A binder for this site on gluconokinase from Gammaproteobacteria has a mixed surface to cover. The site is mostly helical, with valine, alanine and proline lying among aspartates and arginine, so nonpolar groups must be buried without stranding the charges beside them.

Target sequence: MSAPRVAVVMGVSGSGKTTLARNLSDAWPAVFLDADDFHDDAAKARMASGRPLTDAMRVPWVVRVADAIVAHAGVGDRVVLAFSGLRRAHRDVLRGSGLPLRFLHLHGDRALIAARMQARRGHYMPAALLDSQFDALERTDAEADVVMLAIDMSPGQQLQQALSILRGAT

Starting design, an 85-residue minibinder: MARRRRRSRRAERFLESEDPVERLFARMFRDPRFQRFLERLIGDDEEYDEVFEDLLEDMKRGGRLLRFLRRFLSPEFLRELREEL

Here is the predicted structure of the unmutated complex.
């Protein structure tokens, strides 16, 4: 099994993906990519207005993300990607790169994530939006390249566990 | 008869386009492996026209996405692509 070249930090909104991904990119070291940066302007405007993207709108987006990973790996970079990764088909697009990937799934109960988001964003997180993310999340527990990380661990504990997984140390 | 056609109507019209890039992209949307790729990503109630238009526009701007998308194309189509390039 090849050592990972790409670490994908995944999970629902509010799970702490970006925080872990940034910390990991510094420590492992790697280029940090945020999948949300790969939406075009029309998609960004739609999301800013509170409307979800369709499945069709997500296709070119996920392909752009996958292409960026391949380009960085092609010049010798490691990559840490912050990416919701809720759909198995989207995870499979990234796997289609042929690169050694490891998904780090930040997981926790809906109530825990909701409480965390309320603490950071005031009271603004519609329950329907969070519910839709959990409804969209396709289980990862049977996928061999996914390791689950609990969101109730501290950021430092998450980082140390992620590094252990990526370096193959026990 | 109740099942809707899941192909792009825009792509079908472009099979006879005078623009060789448009013709190539239309043929890609008929590739069986590429259709299976799209079927995993797009729900039964959505049309493929948005995907076709978005990917074609990206192709015209430099074709970066085709580099990655070759991984989801049949060997038969890839052989034809090489022969035309």
């Amino acid at each position: 099994m090849s050592a990972p070249r790409v670490a994908v930090v995944m999970g629902v909104s509010g799970s702490g993906k970006t925080t872990l991904a940034r910390n990991l990119s510094d420590a492992w070291p790697a280029v940090f990519l945020d999948a949300d940066d790969f939406h075009d302007d029309a998609a960004k405007a739609r999301m800013a207005s509170g409307r979800p993207l369709t499945d069709a709108m997500r296709v070119p987006w996920v392909v752009r993300v996958a292409d960026a990973i391949v380009a960085h790996a092609g010049v010798g970079d490691r990559v840490v990607l912050a990416f919701s990764g809720l759909r198995r088909a989207h995870r499979d697009v990234l796997r289609g790169s042929g690169l050694p990937l490891r998904f780090l799934h930040l997981h926790g109960d809906r109530a825990l994530i909701a409480a965390r988001m309320q603490a950071r964003r005031g009271h603004y997180m519609p329950a329907a939006l969070l519910d839709s993310q959990f409804d969209a999340l396709e289980r990862t527990d049977a996928e061999a390249d996914v390791v689950m990380l609990a969101i109730d661990m501290s950021p430092g504990q998450q980082l140390q566990q992620a590094l252990s997984i990526l370096r193959g140390a026990t | 008869m109740a099942r809707r056609r899941r192909r792009s109507r825009r792509a079908e019209r472009f099979l006879e386009s005078e623009d060789p890039v448009e013709r190539l992209f239309a043929r890609m949307f008929r590739d069986p492996r590429f259709q299976r790729f799209l079927e995993r990503l797009i729900g039964d109630d959505e049309e493929y026209d948005e995907v076709f238009e978005d990917l074609l526009e990206d192709m015209k701007r430099g074709g970066r996405l085709l580099r990655f998308l070759r991984r989801f194309l049949s060997p038969e189509f890839l052989r034809e692509l090489r022969e035309e390039l």

All structures and binding outcomes here are predictions, with no affinity measurements behind them.

At the outset, the binder's Phe37 and Leu41, in helix 3, rest on target Val93. Helix 4 lies along target Ala56, Val59 and Pro60. From helix 5, Phe68 reaches target Val63, Ala66, Asp67, Val70, Val93 and Ser97. Mutations always refer to the binder, and each mutant is compared with the working design, the best so far.

Asp54Gly/Phe68Tyr/Leu73Met is predicted to bind much more weakly. Glycine gives up most of the contact with target Pro60, while residue 73 stays off the interface. The tyrosine hydroxyl adds polarity, and the residue hydrogen-bonds to target Asp67 but leaves Val93. The binder shifts, pulling its Leu41 off that valine too, which suggests that the new bond poorly repays the lost nonpolar packing.

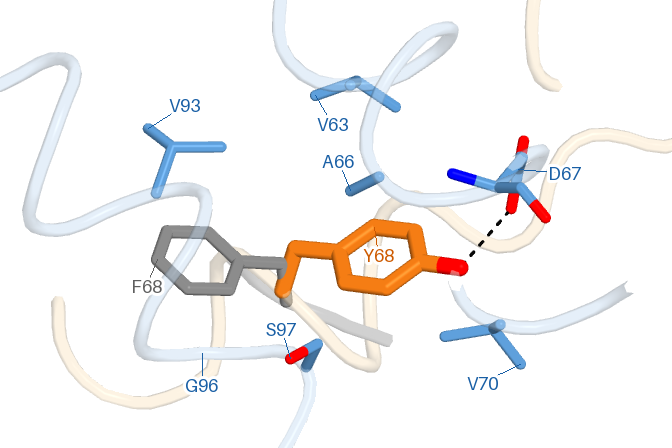
Phe68Tyr near target Val63, Asp67 and Val93, with the old binder laid onto the new pose (old side chain gray, new orange, target residues blue). Dashes in these pictures mark polar contacts in a single prediction; only those that persist from model to model count as bonds in the text.

For Glu47Arg/Glu50Gln/Arg71Ala, predicted affinity is far lower. The two glutamates had been beside target Ala56, and the arginine had grazed target Val70. Reversing one charge and removing two others may upset the electrostatics, but the model finds no reliable placement, so new contacts cannot be read.

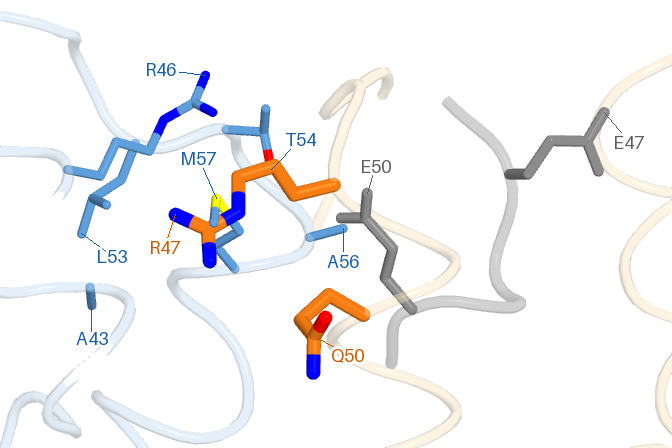
Glu47Arg/Glu50Gln laid onto the earlier pose, near target Thr54, Ala56 and Met57.

Ile42Val/Arg67Gln/Phe68Gln is predicted to be severely damaging. Its binding mode is uncertain. It shortens a side chain touching target Val59, removes the charge paired with target Asp67, and replaces the broadly packed phenyl ring with an amide, a poor match for valines.

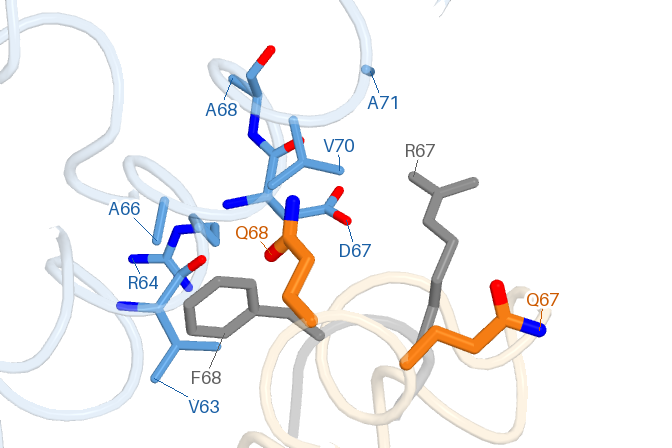
Arg67Gln/Phe68Gln laid onto the earlier pose, near target Val63, Asp67 and Val70.

Phe37Ile/Leu41Met/Leu65Phe comes out far behind in the prediction. The original residues covered target Val93, Val59 and Val63. All the replacements are hydrophobic, yet no convincing complex forms, so shape probably matters as well as polarity.

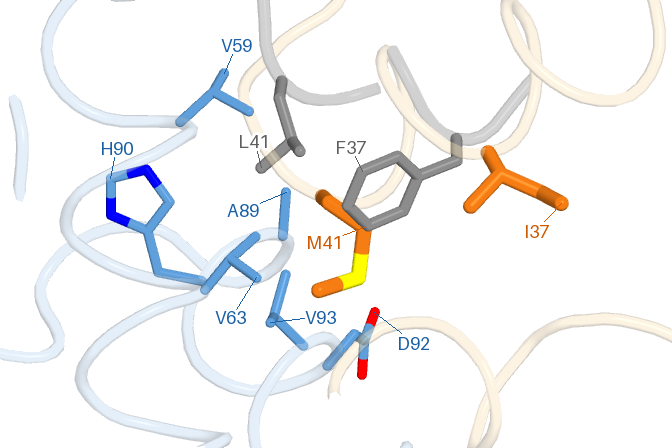
Phe37Ile/Leu41Met laid onto the earlier pose, near target Val59, Ala89 and Val93.

With Leu41Phe/Glu50Tyr/Val51Ala, predicted binding is greatly reduced. The leucine had fitted against target Val59, Ala89 and Val93, and the other two against target Ala56. Two added rings may crowd the interface while alanine leaves a gap, although no dependable pose is available to confirm this.

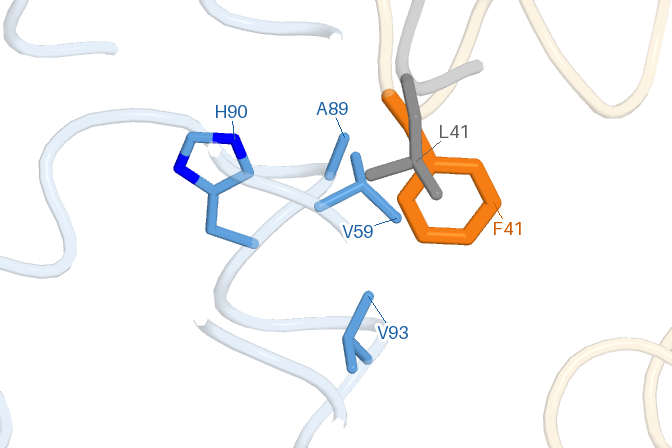
Leu41Phe with target Val59, Ala89, His90 and Val93.

Glu47Gln/Arg64Asp/Leu65Ile is predicted to bind more tightly. Where the glutamate only brushed target Ala56, Gln47 packs against it and hydrogen-bonds to the backbone of target Asp55 and Ala56. Binder residue 64 loses its salt bridge to target Asp67, and Ile65 keeps hold of target Val63. The backbone bonds may outweigh the lost ion pair, but no mutation is tested alone. This mutant becomes the working design.

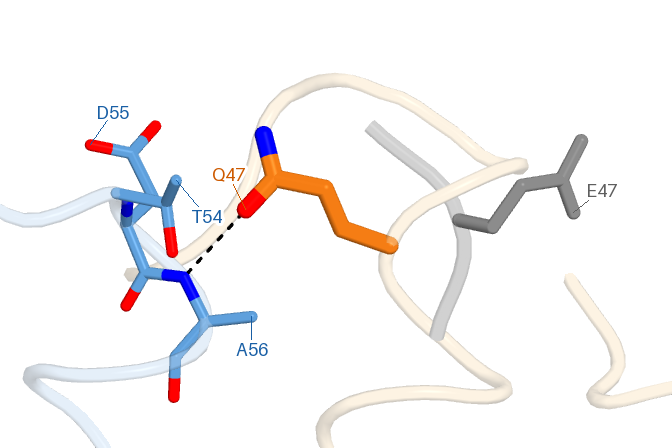
Glu47Gln with target Thr54, Asp55 and Ala56.

Predicted affinity is much lower for Phe37Leu/Ile42Phe/Phe72Ser. It cannot be placed with confidence. Two rings that lay at or near target Val93 are removed and another enters a binder loop, plausibly thinning the cover over that valine.

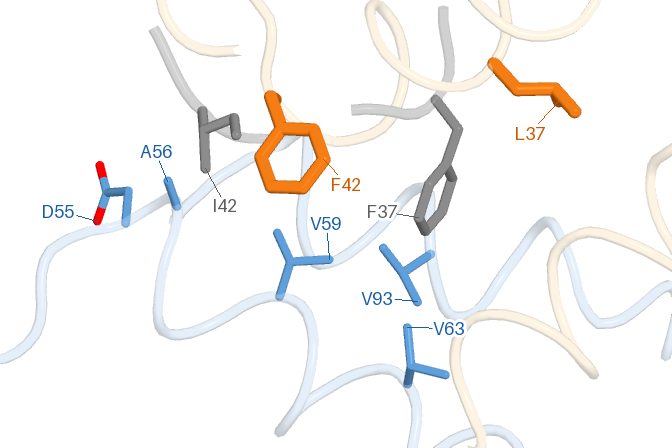
Phe37Leu/Ile42Phe with target Asp55, Val59 and Val93.

Ile42Thr/Val51Tyr/Arg71Lys falls well behind in the prediction. The binder's Val51 had sat against target Ala56 and Val59, where tyrosine may be too large. With the pose unresolved, the more polar residue 42 or the loss of the arginine that lay on target Val70 could also be responsible.

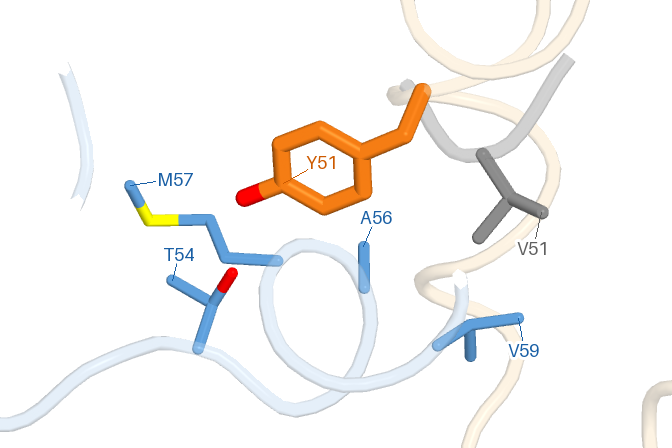
Val51Tyr laid onto the earlier pose, near target Ala56 and Val59.

Leu41Phe/Asp64Asn/Phe68His is predicted to be highly damaging. Both Asn64, through a backbone contact, and His68 hydrogen-bond to target Asp67. However, the histidine abandons target Val63, Val70 and Val93, and Phe41 leaves target Val59 and Val93 as the binder shifts. Again, polar bonds seem to be weak compensation for uncovered valines.

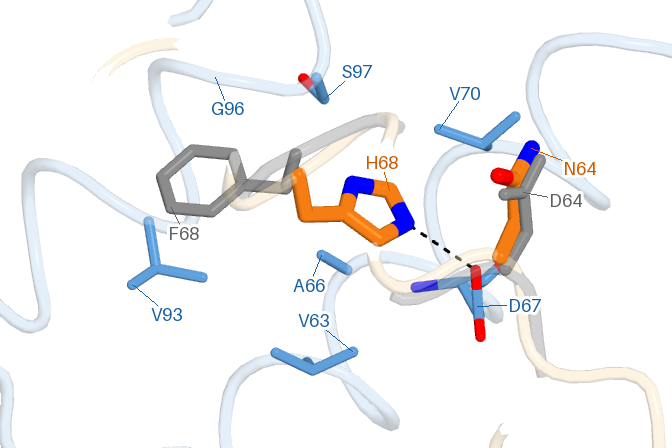
Asp64Asn/Phe68His near target Val63, Asp67 and Val70, with the old binder laid onto the new pose.

Asp31Asn/Gln47Glu/Met59Gly is predicted to bind far more weakly. No credible pose emerges. Of the three original residues, only the glutamine had steadily touched the target, at Asp55 and Ala56. Glycine within helix 4 could destabilize the binder itself, an effect that interface contacts would not reveal.

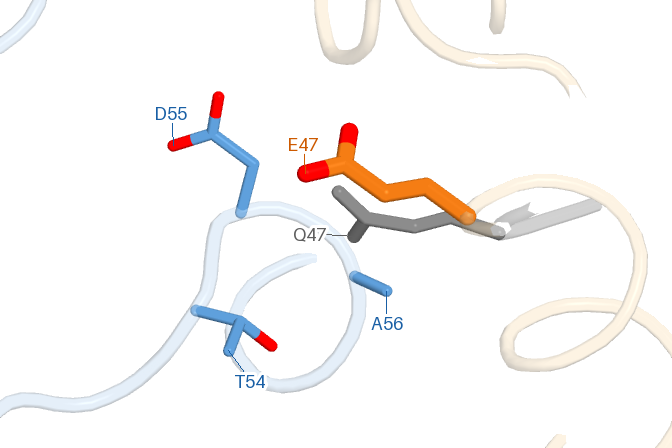
Gln47Glu with target Thr54, Asp55 and Ala56.

For Gln47Asp/Ile65Phe/Arg67Tyr, predicted binding is sharply reduced. The placement is again unreliable. Aspartate may be too short to reach the target backbone, phenylalanine may crowd target Val63, and tyrosine cannot keep the salt bridge to target Asp67.

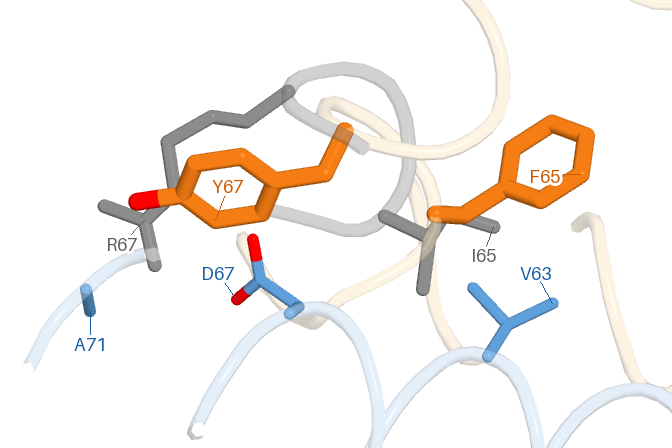
Ile65Phe/Arg67Tyr laid onto the earlier pose, near target Val63, Asp67 and Ala71.

Leu38Val/Gln47Glu/Asp54Glu comes out ahead in the prediction. Longer by one methylene, Glu54 packs on target Ala56, Met57 and Pro60, which the aspartate had only skimmed. Glu47 keeps the backbone hydrogen bonds despite the like charge of target Asp55, so an amide is not required there. Val38 makes no steady contact. Elsewhere, binder Asp58 settles on target Pro60 and binder Arg61 pairs with target Asp40. Closer seating of helix 4 is a likely explanation, and all three mutations pass into the working design.

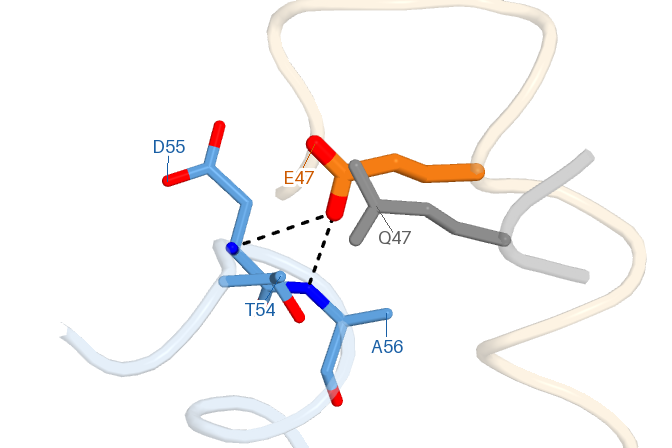
Gln47Glu, in its Leu38Val/Asp54Glu background, with target Thr54, Asp55 and Ala56.

With Arg40Gly/Ile42Val/Arg71Gln, predicted affinity is lower. Residue 40 is peripheral before and after, Val42 still touches target Asp55, and Gln71 trades packing on target Val70 for a hydrogen bond to the backbone of target Gly96. The cost may lie in the hydrogen bonds to target Asp55 that binder Gly43 and Glu47 both lose.

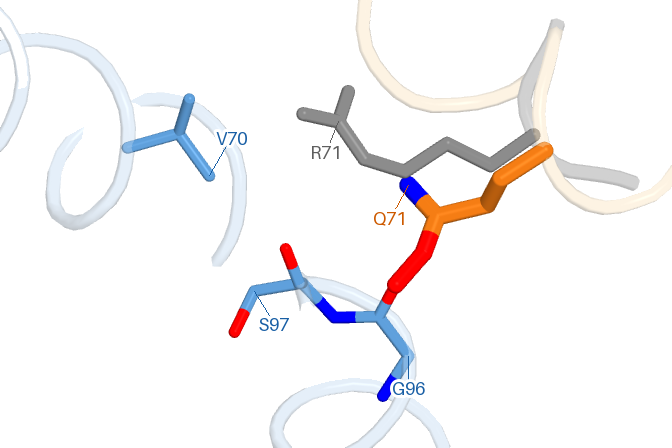
Arg71Gln with target Val70, Gly96 and Ser97.

Arg40Gly/Glu54Gly/Phe68Tyr is predicted to be strongly damaging. Gly54 forfeits the glutamate's packing on helix residues Ala56, Met57 and Pro60 of the target. Tyr68 bonds to target Asp67 but lets go of Val63 and Val93, and the hydrogen bonds to target Asp55 disappear. Both ends of the interface appear to loosen.

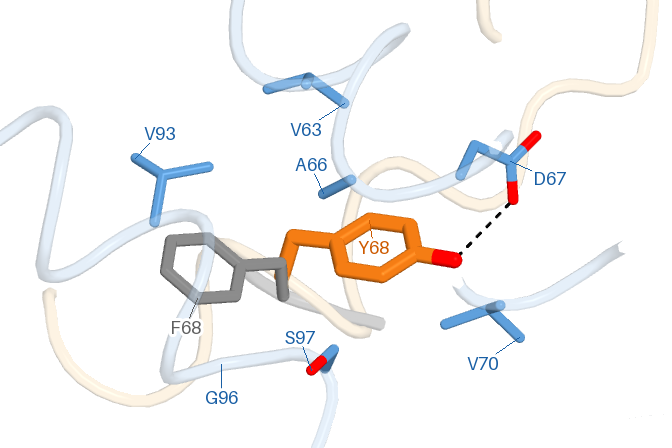
Phe68Tyr near target Val63, Asp67 and Val93, with the old binder laid onto the new pose.

Glu47Tyr/Arg67Lys/Phe68Tyr is predicted to bind much less tightly. It has no well-defined pose. Lysine preserves the charge that faced target Asp67, so suspicion falls more on the tyrosines, which replace the backbone-binding glutamate and the central phenylalanine.

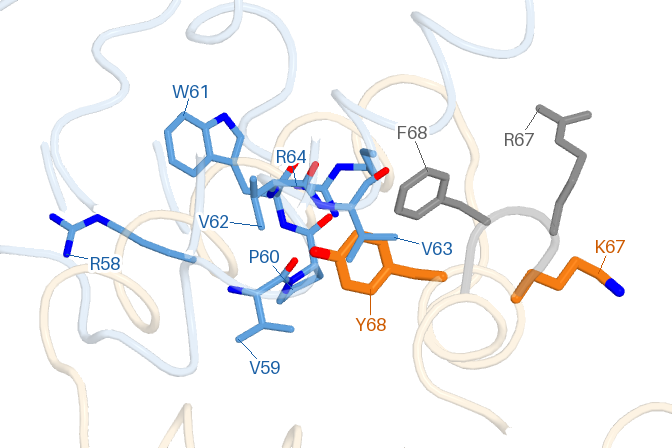
Arg67Lys/Phe68Tyr laid onto the earlier pose, near target Val59, Pro60, Val63 and Arg64.

Predicted binding drops steeply for Glu47Gln/Glu50Lys/Asp64Met. The model cannot dock it reliably. Gln47 served in an earlier working design, and Asp64 scarcely met the target. That points tentatively to the charge reversal at binder Glu50, which had hydrogen-bonded to target Thr54 and packed on Ala56.

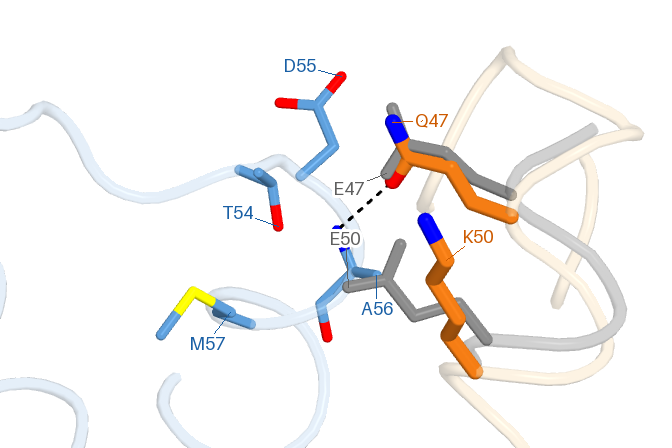
Glu47Gln/Glu50Lys with target Thr54, Asp55, Ala56 and Met57.

Gly43Ala/Asp58Glu/Phe68Tyr comes out a long way behind in the prediction. Ala43 loses the glycine's backbone hydrogen bond to target Asp55, perhaps because the loop needs glycine's flexibility. Glu58 keeps a salt bridge to target Arg64, but leaves Pro60 and approaches the like-charged Asp67. Tyr68 once more bonds to that aspartate and leaves target Val93 as the binder shifts.

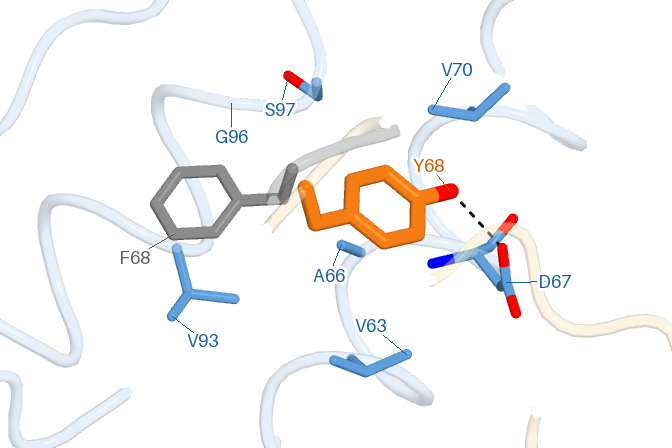
Phe68Tyr, in its Gly43Ala/Asp58Glu background, near target Val63, Asp67 and Val93, with the old binder laid onto the new pose.

The best design overall is Leu38Val/Asp54Glu/Arg64Asp/Leu65Ile, with position 47 back at its original glutamate. It has a confidently modelled interface and is predicted to bind far more tightly than the starting design.

Its sequence: MARRRRRSRRAERFLESEDPVERLFARMFRDPRFQRFVERLIGDDEEYDEVFEELLEDMKRGGDILRFLRRFLSPEFLRELREEL

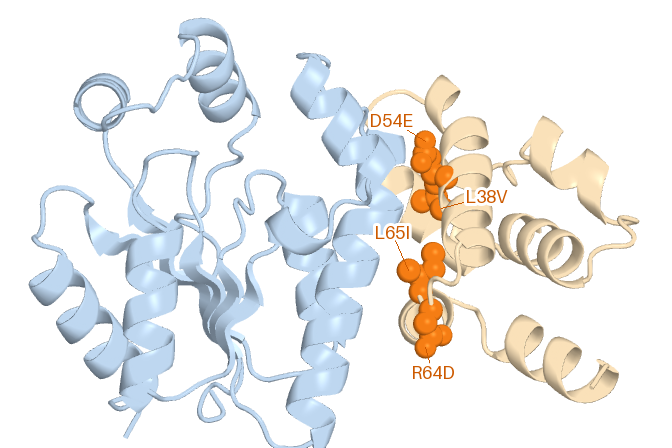
The whole final complex, with the target pale blue, the binder pale orange, and side chains that differ from the start as orange spheres.

The predictions favor nonpolar cover for the target's valines. In the binder, that means phenylalanine at 68 across target Val63, Val70 and Val93, supported by Phe37 and Leu41, with compact aliphatic residues at 51, 55, 65 and 69. Around target Thr54 to Pro60, they favor binder Gly43 and glutamate or glutamine at 47 for hydrogen bonding, with glutamates at 50 and 54 long enough to pack. Binder Asp58, Arg61 and Arg67 supply partners for target Arg64, Asp40 and Asp67, respectively.

Because the mutations came in groups, the cautions are also inferences. The predictions disfavor polar replacements at binder position 68, even those that hydrogen-bond to target Asp67, along with aromatic rings at 41, 51 or 65, glycine in helix 4, and positive charge at 47 or 50.